Q: The target is ribosome-binding factor A from Candidatus Taylorbacteria: MKTDHRSERILSLIARFSAEYIARETGGHSLITVTRVELSDTLKYATIFFTVYPESEEEAALKFLQRRTNDMRGYIDEHVRMAQVPRLKCEIDWGEKNRQKIEDISAKDQKRK

The starting design is an 80-residue minibinder: SAEEILAELQRLFQEIAAEFPSYSEEFREHGDSPEGIFKIYNEIKQEAASSGDEEQIDIVFEYQREFQRLLQEYQRAQAQ

In silico complex, binder last:
Amino acid sequence: MKTDHRSERILSLIARFSAEYIARETGGHSLITVTRVELSDTLKYATIFFTVYPESEEEAALKFLQRRTNDMRGYIDEHVRMAQVPRLKCEIDWGEKNRQKIEDISAKDQKRK
Amino acid sequence: SAEEILAELQRLFQEIAAEFPSYSEEFREHGDSPEGIFKIYNEIKQEAASSGDEEQIDIVFEYQREFQRLLQEYQRAQAQ
């Protein structure tokens, strides 16, 4: 078993404090939920994956977060004792959406009648 | 069914409302719909996050993933 405890700790901290930042900085128009974080192979970048409710607010949420990655990194840096906080990217969790879409395809088959 | 999902949303919100009793009247007025529950939950989330109260923040985030799943499931159940 090849588990990197340092990487798991880093991912957990980034997920926790990115979620806090997002909750503080977003209004009541959408619910943005961090679902997972991935580190790049070089550990220079972390990608924060998220979902948005309602779906109609997805594009606005993505643009909002993409504009705030440096500010969010600063928030994480203030609250986490790590030598280097990775640069952040924010992406919609398409894997989660695809799983839901597969389920919805079955429901849509019933609905088409 | 959408009715079952809404009942679960309301049950889940009642758990959070016990930690944020100042929102009881707002829930009574608006908690009969997923949109109302969503709005109230976001208000609680913003208040907890802005307060810096770590315990309140932890409570809110403990429930957030489940709230979003149920809200999205309700939306899918409403698709016609």

How does it sit?

A: Binder helix 3 lies against the target's A23 and R24 and the loop leading to L31. Helix 4 runs from target R16 across the strand residues T33, T35, T51 and Y53 to D104. Every structure and outcome here is computed, with no experimental check.

Q: One mutant combines D58W, Q68M and Q75L on helix 4. D58 forms a salt bridge with target R16, Q68 hydrogen-bonds to target T33 and T51, and Q75 grazes target Y53 and E55. Is the predicted complex more or less stable?

A: Much less stable, with no reliable placement of the binder. Tryptophan and methionine cannot reproduce that salt bridge and those hydrogen bonds, a plausible but unseparated pair of causes.

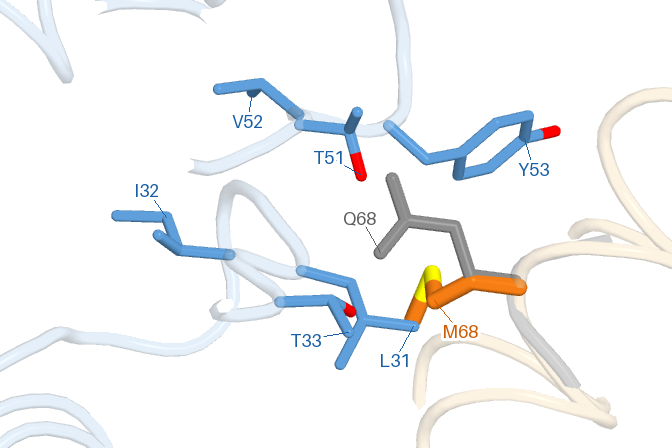
Q68M overlaid on the parent's pose near target T33, T51 and Y53, with the old side chain gray, the new one orange and target residues blue. Each close-up shows one of several predicted models, with close polar atoms joined by dashes; a bond that most other predictions lack is treated as absent in the text.

Q: Consider L12V, N42K and A49L. L12 in helix 1 has no lasting target contact; on helix 3, N42 rests on target G28 and A49 on target A23 and R24. Is predicted affinity enhanced?

A: No, comparable, so the parent stays. K42 bonds to the target's G28 backbone and L49 also reaches E20, but losses at binder K45 and Q46 may offset this.

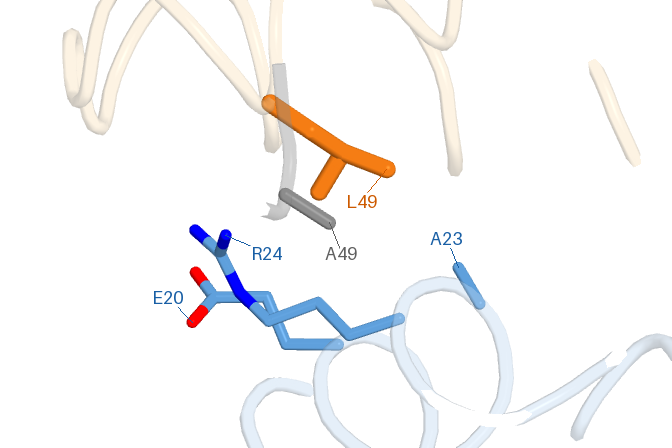
A49L beside target E20, A23 and R24.

Q: What do K45Q and Q78E do to predicted binding? K45 on helix 3 lies against target A23 and L31, while Q78 on helix 4 makes no regular contact.

A: It becomes much stronger, and this mutant is the new parent. Q45 keeps only A23 and E78 stays clear of the target, while binder N42, Q46 and Q75 gain packing on target L31, R24 and P54, respectively. The helices may settle better, but neither substitution can be credited alone.

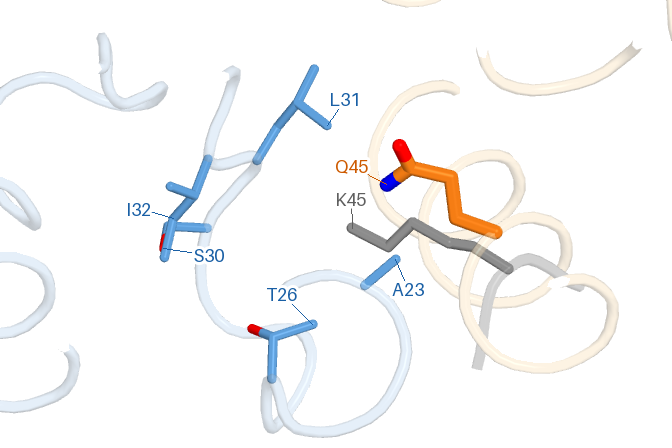
K45Q near target A23, T26 and L31.

Q: Tell me whether Y41A, S50A, E54I and Q80N affect modelled binding. Y41 on helix 3 covers target L31, S50 and E54 skim target R24 and R16, and the terminal Q80 is free.

A: They seem to: it weakens sharply, leaving no trustworthy pose. Stripping an aromatic ring from a hydrophobic contact is one suspect, and removing an acid near R16 is another.

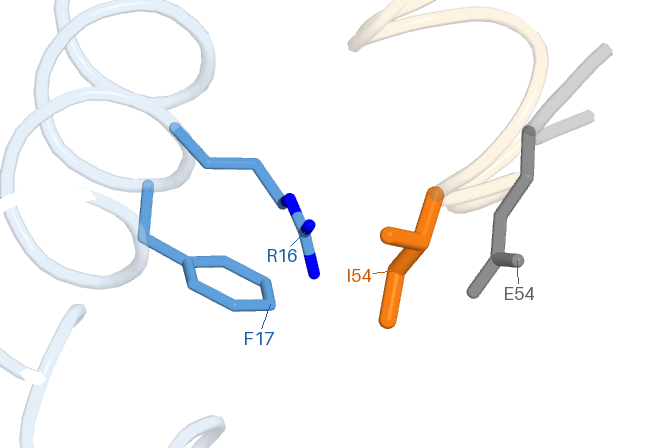
E54I near target R16 and F17.

Q: Q46 hydrogen-bonds to the backbone of target R24 and T26, and D58 pairs with target R16. With Q46L and D58S, would the modelled complex be more or less stable?

A: Less stable. L46 only brushes target A23, and S58 loses contact. Leucine's side chain cannot hydrogen-bond and serine is short and uncharged, so two polar anchors probably go together.

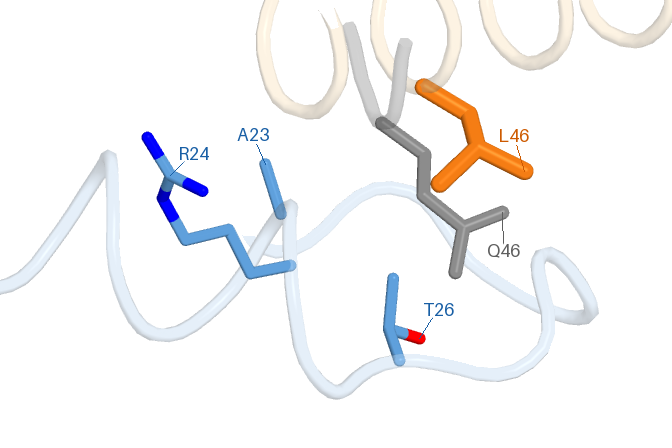
Q46L beside target A23, R24 and T26.

Q: On helix 4, E73 sits near the similarly charged target D104, while Q75 packs against target Y53 and P54 and bonds to the E55 backbone. Do E73K and Q75R enhance predicted affinity?

A: No, it is diminished. Lysine might be expected to suit D104, yet hardly meets it. R75 loses the backbone bond and most of the packing, which may be the cost.

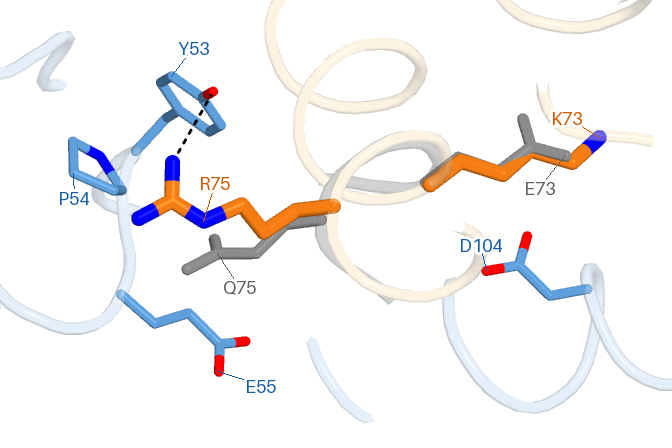
Q75R and E73K near target Y53, P54, E55 and D104.

Q: A49 nestles against target A23 and R24, and L71 on helix 4 against target Y53. What consequence is predicted for A49R with L71P?

A: Binding becomes far weaker, with no dependable pose. Proline probably disrupts the helix, and the new arginine may be repelled by R24.

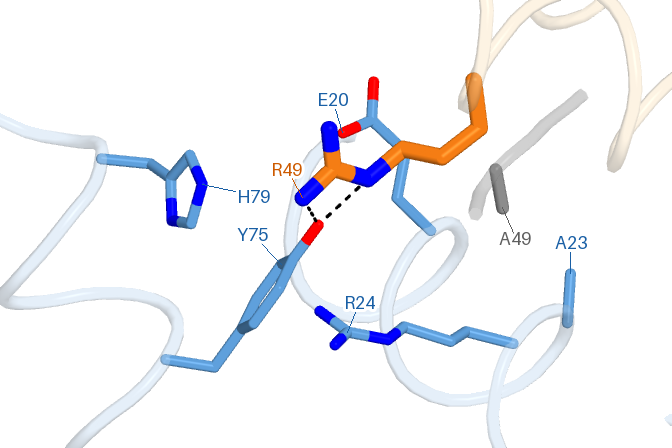
A49R among target E20, A23, R24, Y75 and H79.

Q: Tell me whether N42K, Q68H and Q75R affect predicted binding. N42 bonds to the target's S30 backbone, Q68 to target T51 and Q100, and Q75 to the target's E55 backbone.

A: They seem to: it weakens. K42 adds a backbone bond to target G27, and H68 spreads over the strands, bonding to target T33 and T51. But R75 again loses E55, along with P54, making it the likeliest liability.

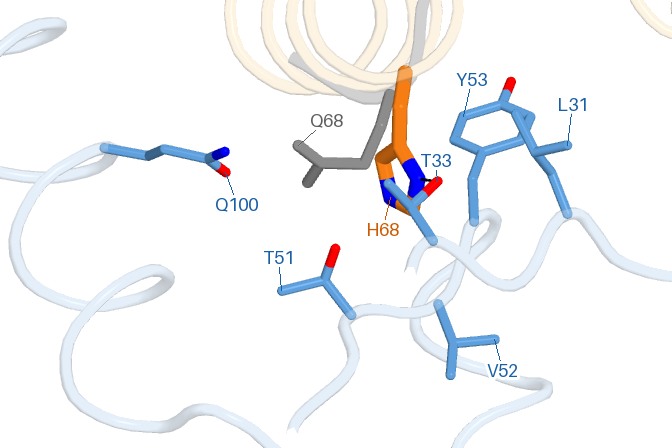
Q68H against target L31, T33, T51 and Y53.

Q: On helix 4, R65 bonds to the target's T35 backbone, R69 leans on target Q100, and E73 lies by target D104. Would R65K, R69N and E73P raise or lower computed stability?

A: Lower it greatly. All three positions lose their hold. Shorter side chains may fall short of their partners, and proline likely distorts the helix.

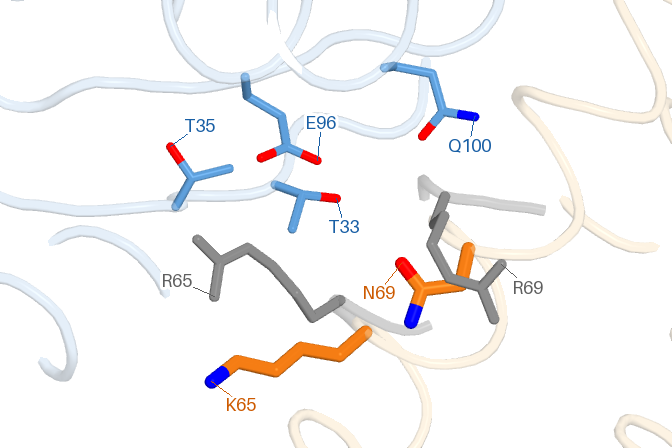
R65K and R69N near target T33, T35, E96 and Q100.

Q: Take N42K and A49L with Q75E. N42 touches target S30 and L31, A49 target A23 and R24, and Q75 target Y53, P54 and E55. Is predicted affinity enhanced?

A: Yes, and this becomes the parent. K42 bonds to the backbone of target G27 and S30, L49 adds packing on target E20 and a backbone bond to R24, and E75, shaped like glutamine, preserves its contacts. The first two substitutions appeared in a neutral mutant of the starting design, so their value may depend on context.

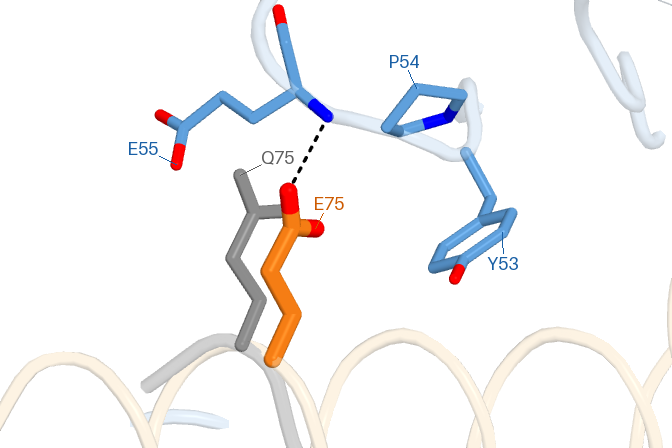
Q75E beside target Y53, P54 and E55.

Q: Q45 rests on target A23, and E75 holds the target's Y53 to E55 stretch. What do Q45N and E75W do to modelled binding?

A: It becomes far weaker, and the binder's placement turns uncertain. Asparagine may be too short to reach A23, and tryptophan too bulky for glutamate's spot.

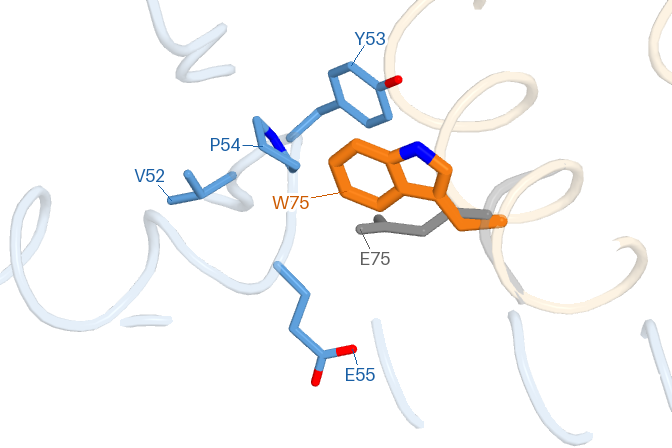
E75W overlaid on the parent's pose near target Y53, P54 and E55.

Q: Tell me whether Q46E, Q68M, Q72N and R76N alter predicted binding. Q46 and Q72 bond to the backbone of target A23 and V52, respectively, Q68 makes hydrogen bonds across the target's strands, and R76 forms a salt bridge with target D104.

A: They seem to: it weakens greatly. E46 loses contact, M68 packs broadly without hydrogen bonds, N72 turns to target Q100, and N76 gives up the salt bridge. Packing apparently cannot repay so many polar losses.

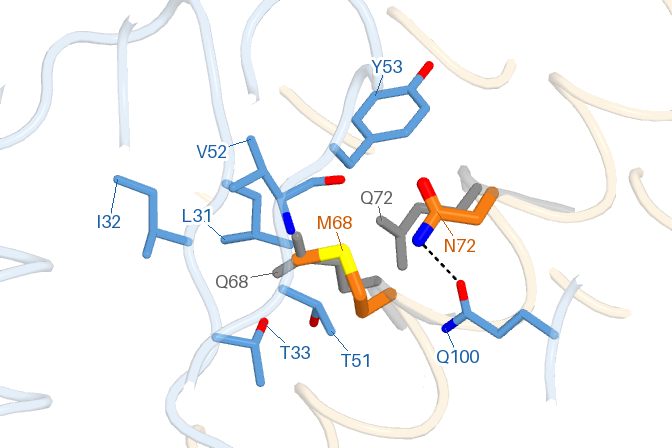
Q68M and Q72N near target T33, T51, Y53 and Q100.

Q: S1 makes no contact, while E54 on helix 4 now forms a salt bridge with target R16. With S1T and E54F, is the predicted complex more or less stable?

A: Less stable. Neither new residue engages the target, so the lost charge pair is the probable cause.

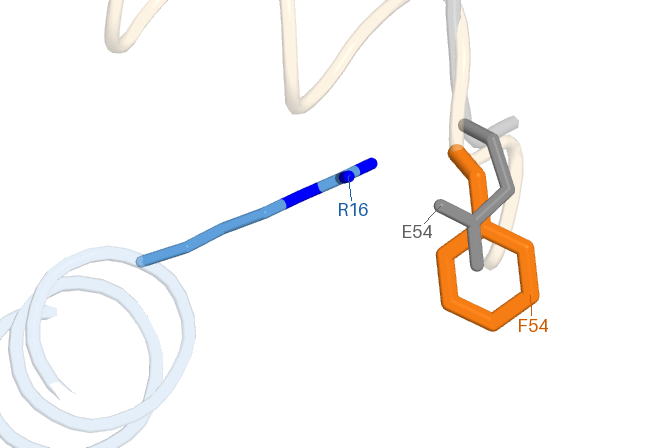
E54F near target R16.

Q: D58 pairs with target R16, Q64 on helix 4 bonds to target T33 and the I32 backbone, and L71 touches target Y53. Do D58E, Q64V and L71I enhance computed affinity?

A: No, it is greatly diminished. E58 loses R16 despite keeping its charge, V64 retains only packing on target L31, and I71 still meets Y53. Side-chain length may matter at 58, and valine offers no polar group at 64.

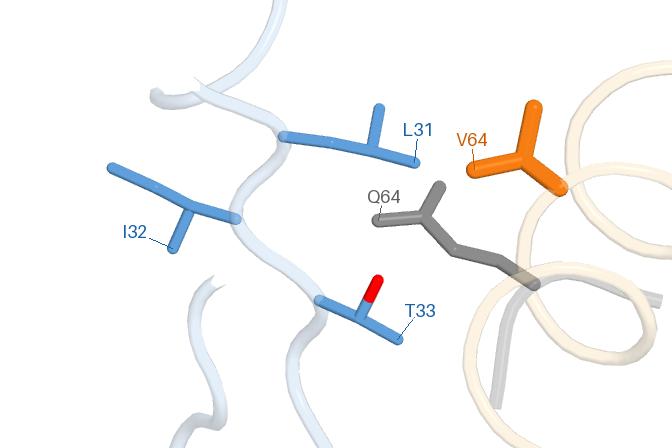
Q64V beside target L31, I32 and T33.

Q: F38 on helix 3 covers target H29, S30, L31 and Y53, while Q68 bonds across the target's strands. What consequence do F38K and Q68V have in the predictions?

A: Binding becomes much weaker. K38 bonds to the H29 backbone, and both new residues touch L31 and Y53. That seems poor compensation for an aromatic ring and a hydrogen-bond network.

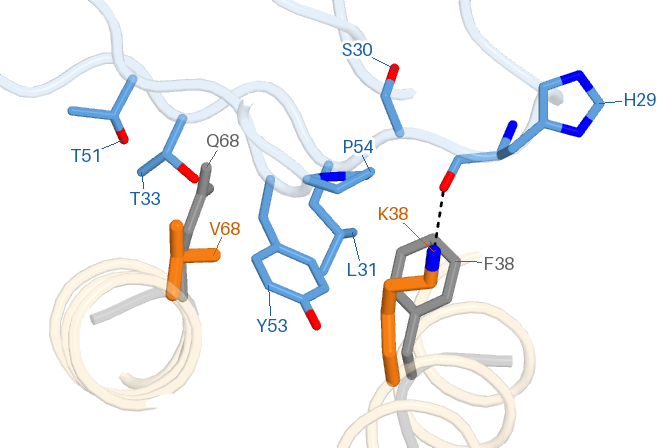
Q68V and F38K near target H29, L31, T33 and Y53.

Q: Tell me whether F27L, I40L, Q68H and Q72S affect predicted binding. F27 in helix 2 and I40 in helix 3 make no lasting target contact, Q68 grips the strands, and Q72 meets target V52 and Y53.

A: They seem to: it improves, giving a new parent. H68 packs across target L31, T33 and T51 to Y53, bonding to both threonines and the Y53 backbone. S72 makes only glancing contact, and both leucines stay off the target. Histidine plausibly suits this site by combining a flat ring with polar atoms, though it also appeared in a weaker mutant containing Q75R and is never tested alone.

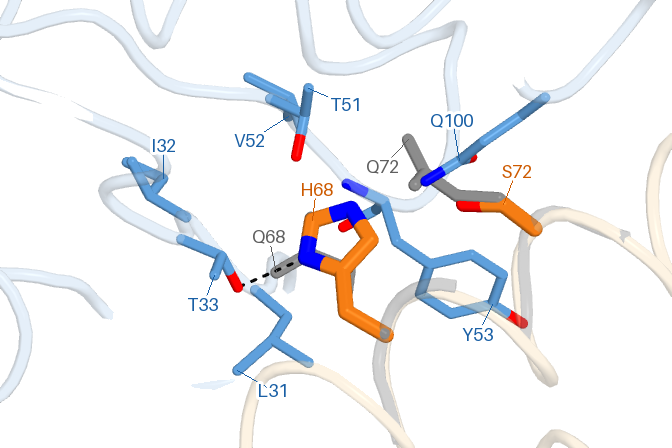
Q68H and Q72S near target T33, T51, Y53 and Q100.

Q: K42 bonds to the backbone of target G27 and S30, L49 lies on target A23 and R24, and I57 on helix 4 skims target R16 and E20. Would K42Y, L49F and I57V make the modelled complex more or less stable?

A: Less stable. Y42 trades those bonds for packing on target G27 and G28, F49 keeps leucine's contacts and adds E20, and V57 remains marginal. The loop's exposed backbone probably prefers lysine's flexible donor.

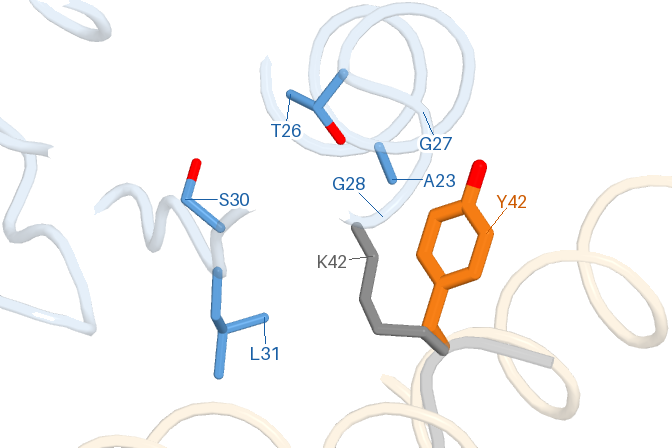
K42Y beside target G27, G28 and S30.

Q: K42 holds that loop, E54 and I57 only graze target R16, and E75 bonds to the target's E55 backbone. Do K42E, E54L, I57L and E75M enhance predicted affinity?

A: No, it falls steeply. E42 shifts to target G28, both leucines remain peripheral, and M75 keeps its packing without the hydrogen bond. The polar changes at 42 and 75 are the likeliest causes.

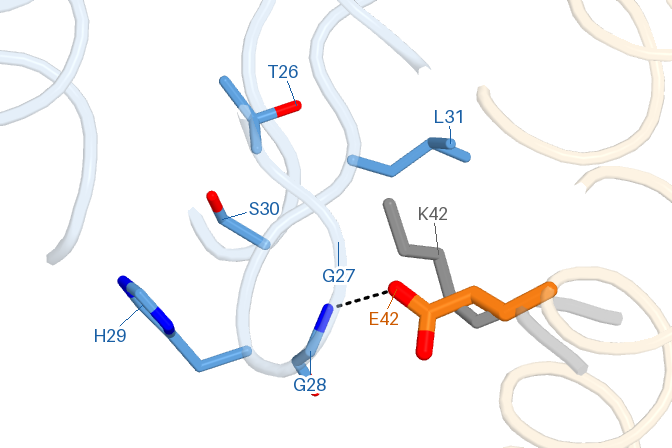
K42E along the target loop from T26 to L31.

Q: Q45 touches target A23, and E75 spans target Y53, P54 and E55. What do Q45K and E75R do to predicted binding?

A: It becomes far weaker. K45 still touches A23, R75 keeps only Y53, and binder F38 and Y41 lose some packing. This fits the earlier trouble with arginine at 75 and the gain when K45 was replaced, without separating them.

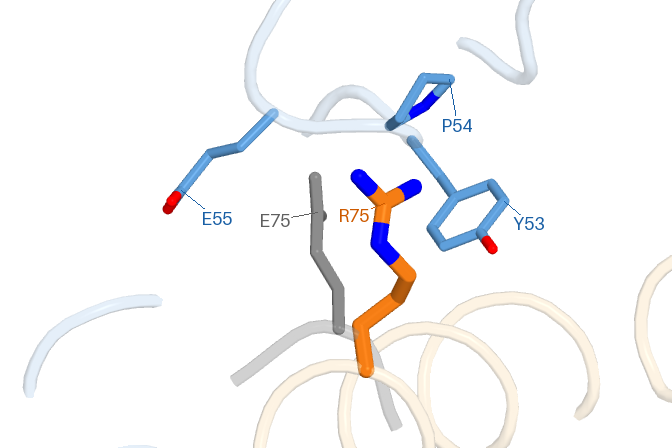
E75R beside target Y53, P54 and E55.

Q: Which design is best overall?

A: The one carrying F27L, I40L, N42K, K45Q, A49L, Q68H, Q72S, Q75E and Q78E, with a confidently modelled interface and predicted binding far better than the start: SAEEILAELQRLFQEIAAEFPSYSEELREHGDSPEGIFKLYKEIQQEALSSGDEEQIDIVFEYQREFHRLLSEYERAEAQ

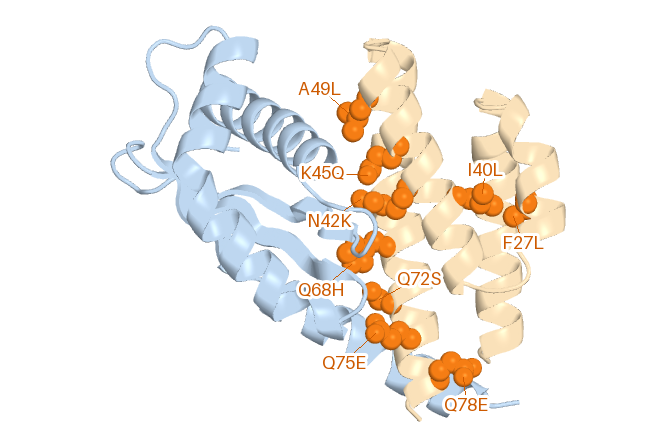
The final complex, with the target pale blue, the binder pale orange and side chains that differ from the start as orange spheres.

Q: What does this target want from a binder?

A: The predictions favor hydrophobic cover surrounded by well-placed polar groups, though most of the evidence comes from combined substitutions. Binder F38 and Y41 cover target L31, L49 and F61 lie against the helix around target A23, and L71 meets target Y53. On helix 3, lysine at 42 and glutamine at 46 bond to target backbone, with glutamine also preferred at 45.

On helix 4, the favored residues are acids at 54 and 58 near target R16, specifically aspartate at 58, and arginines at 65 and 76 for target T35 and D104. The target's strands suit hydrogen-bonding glutamine at 64 and histidine or glutamine at 68, while its E55 backbone suits glutamate or glutamine at 75. The predictions argue against prolines in helix 4, arginine or tryptophan at 75, and trading these polar anchors for purely hydrophobic side chains.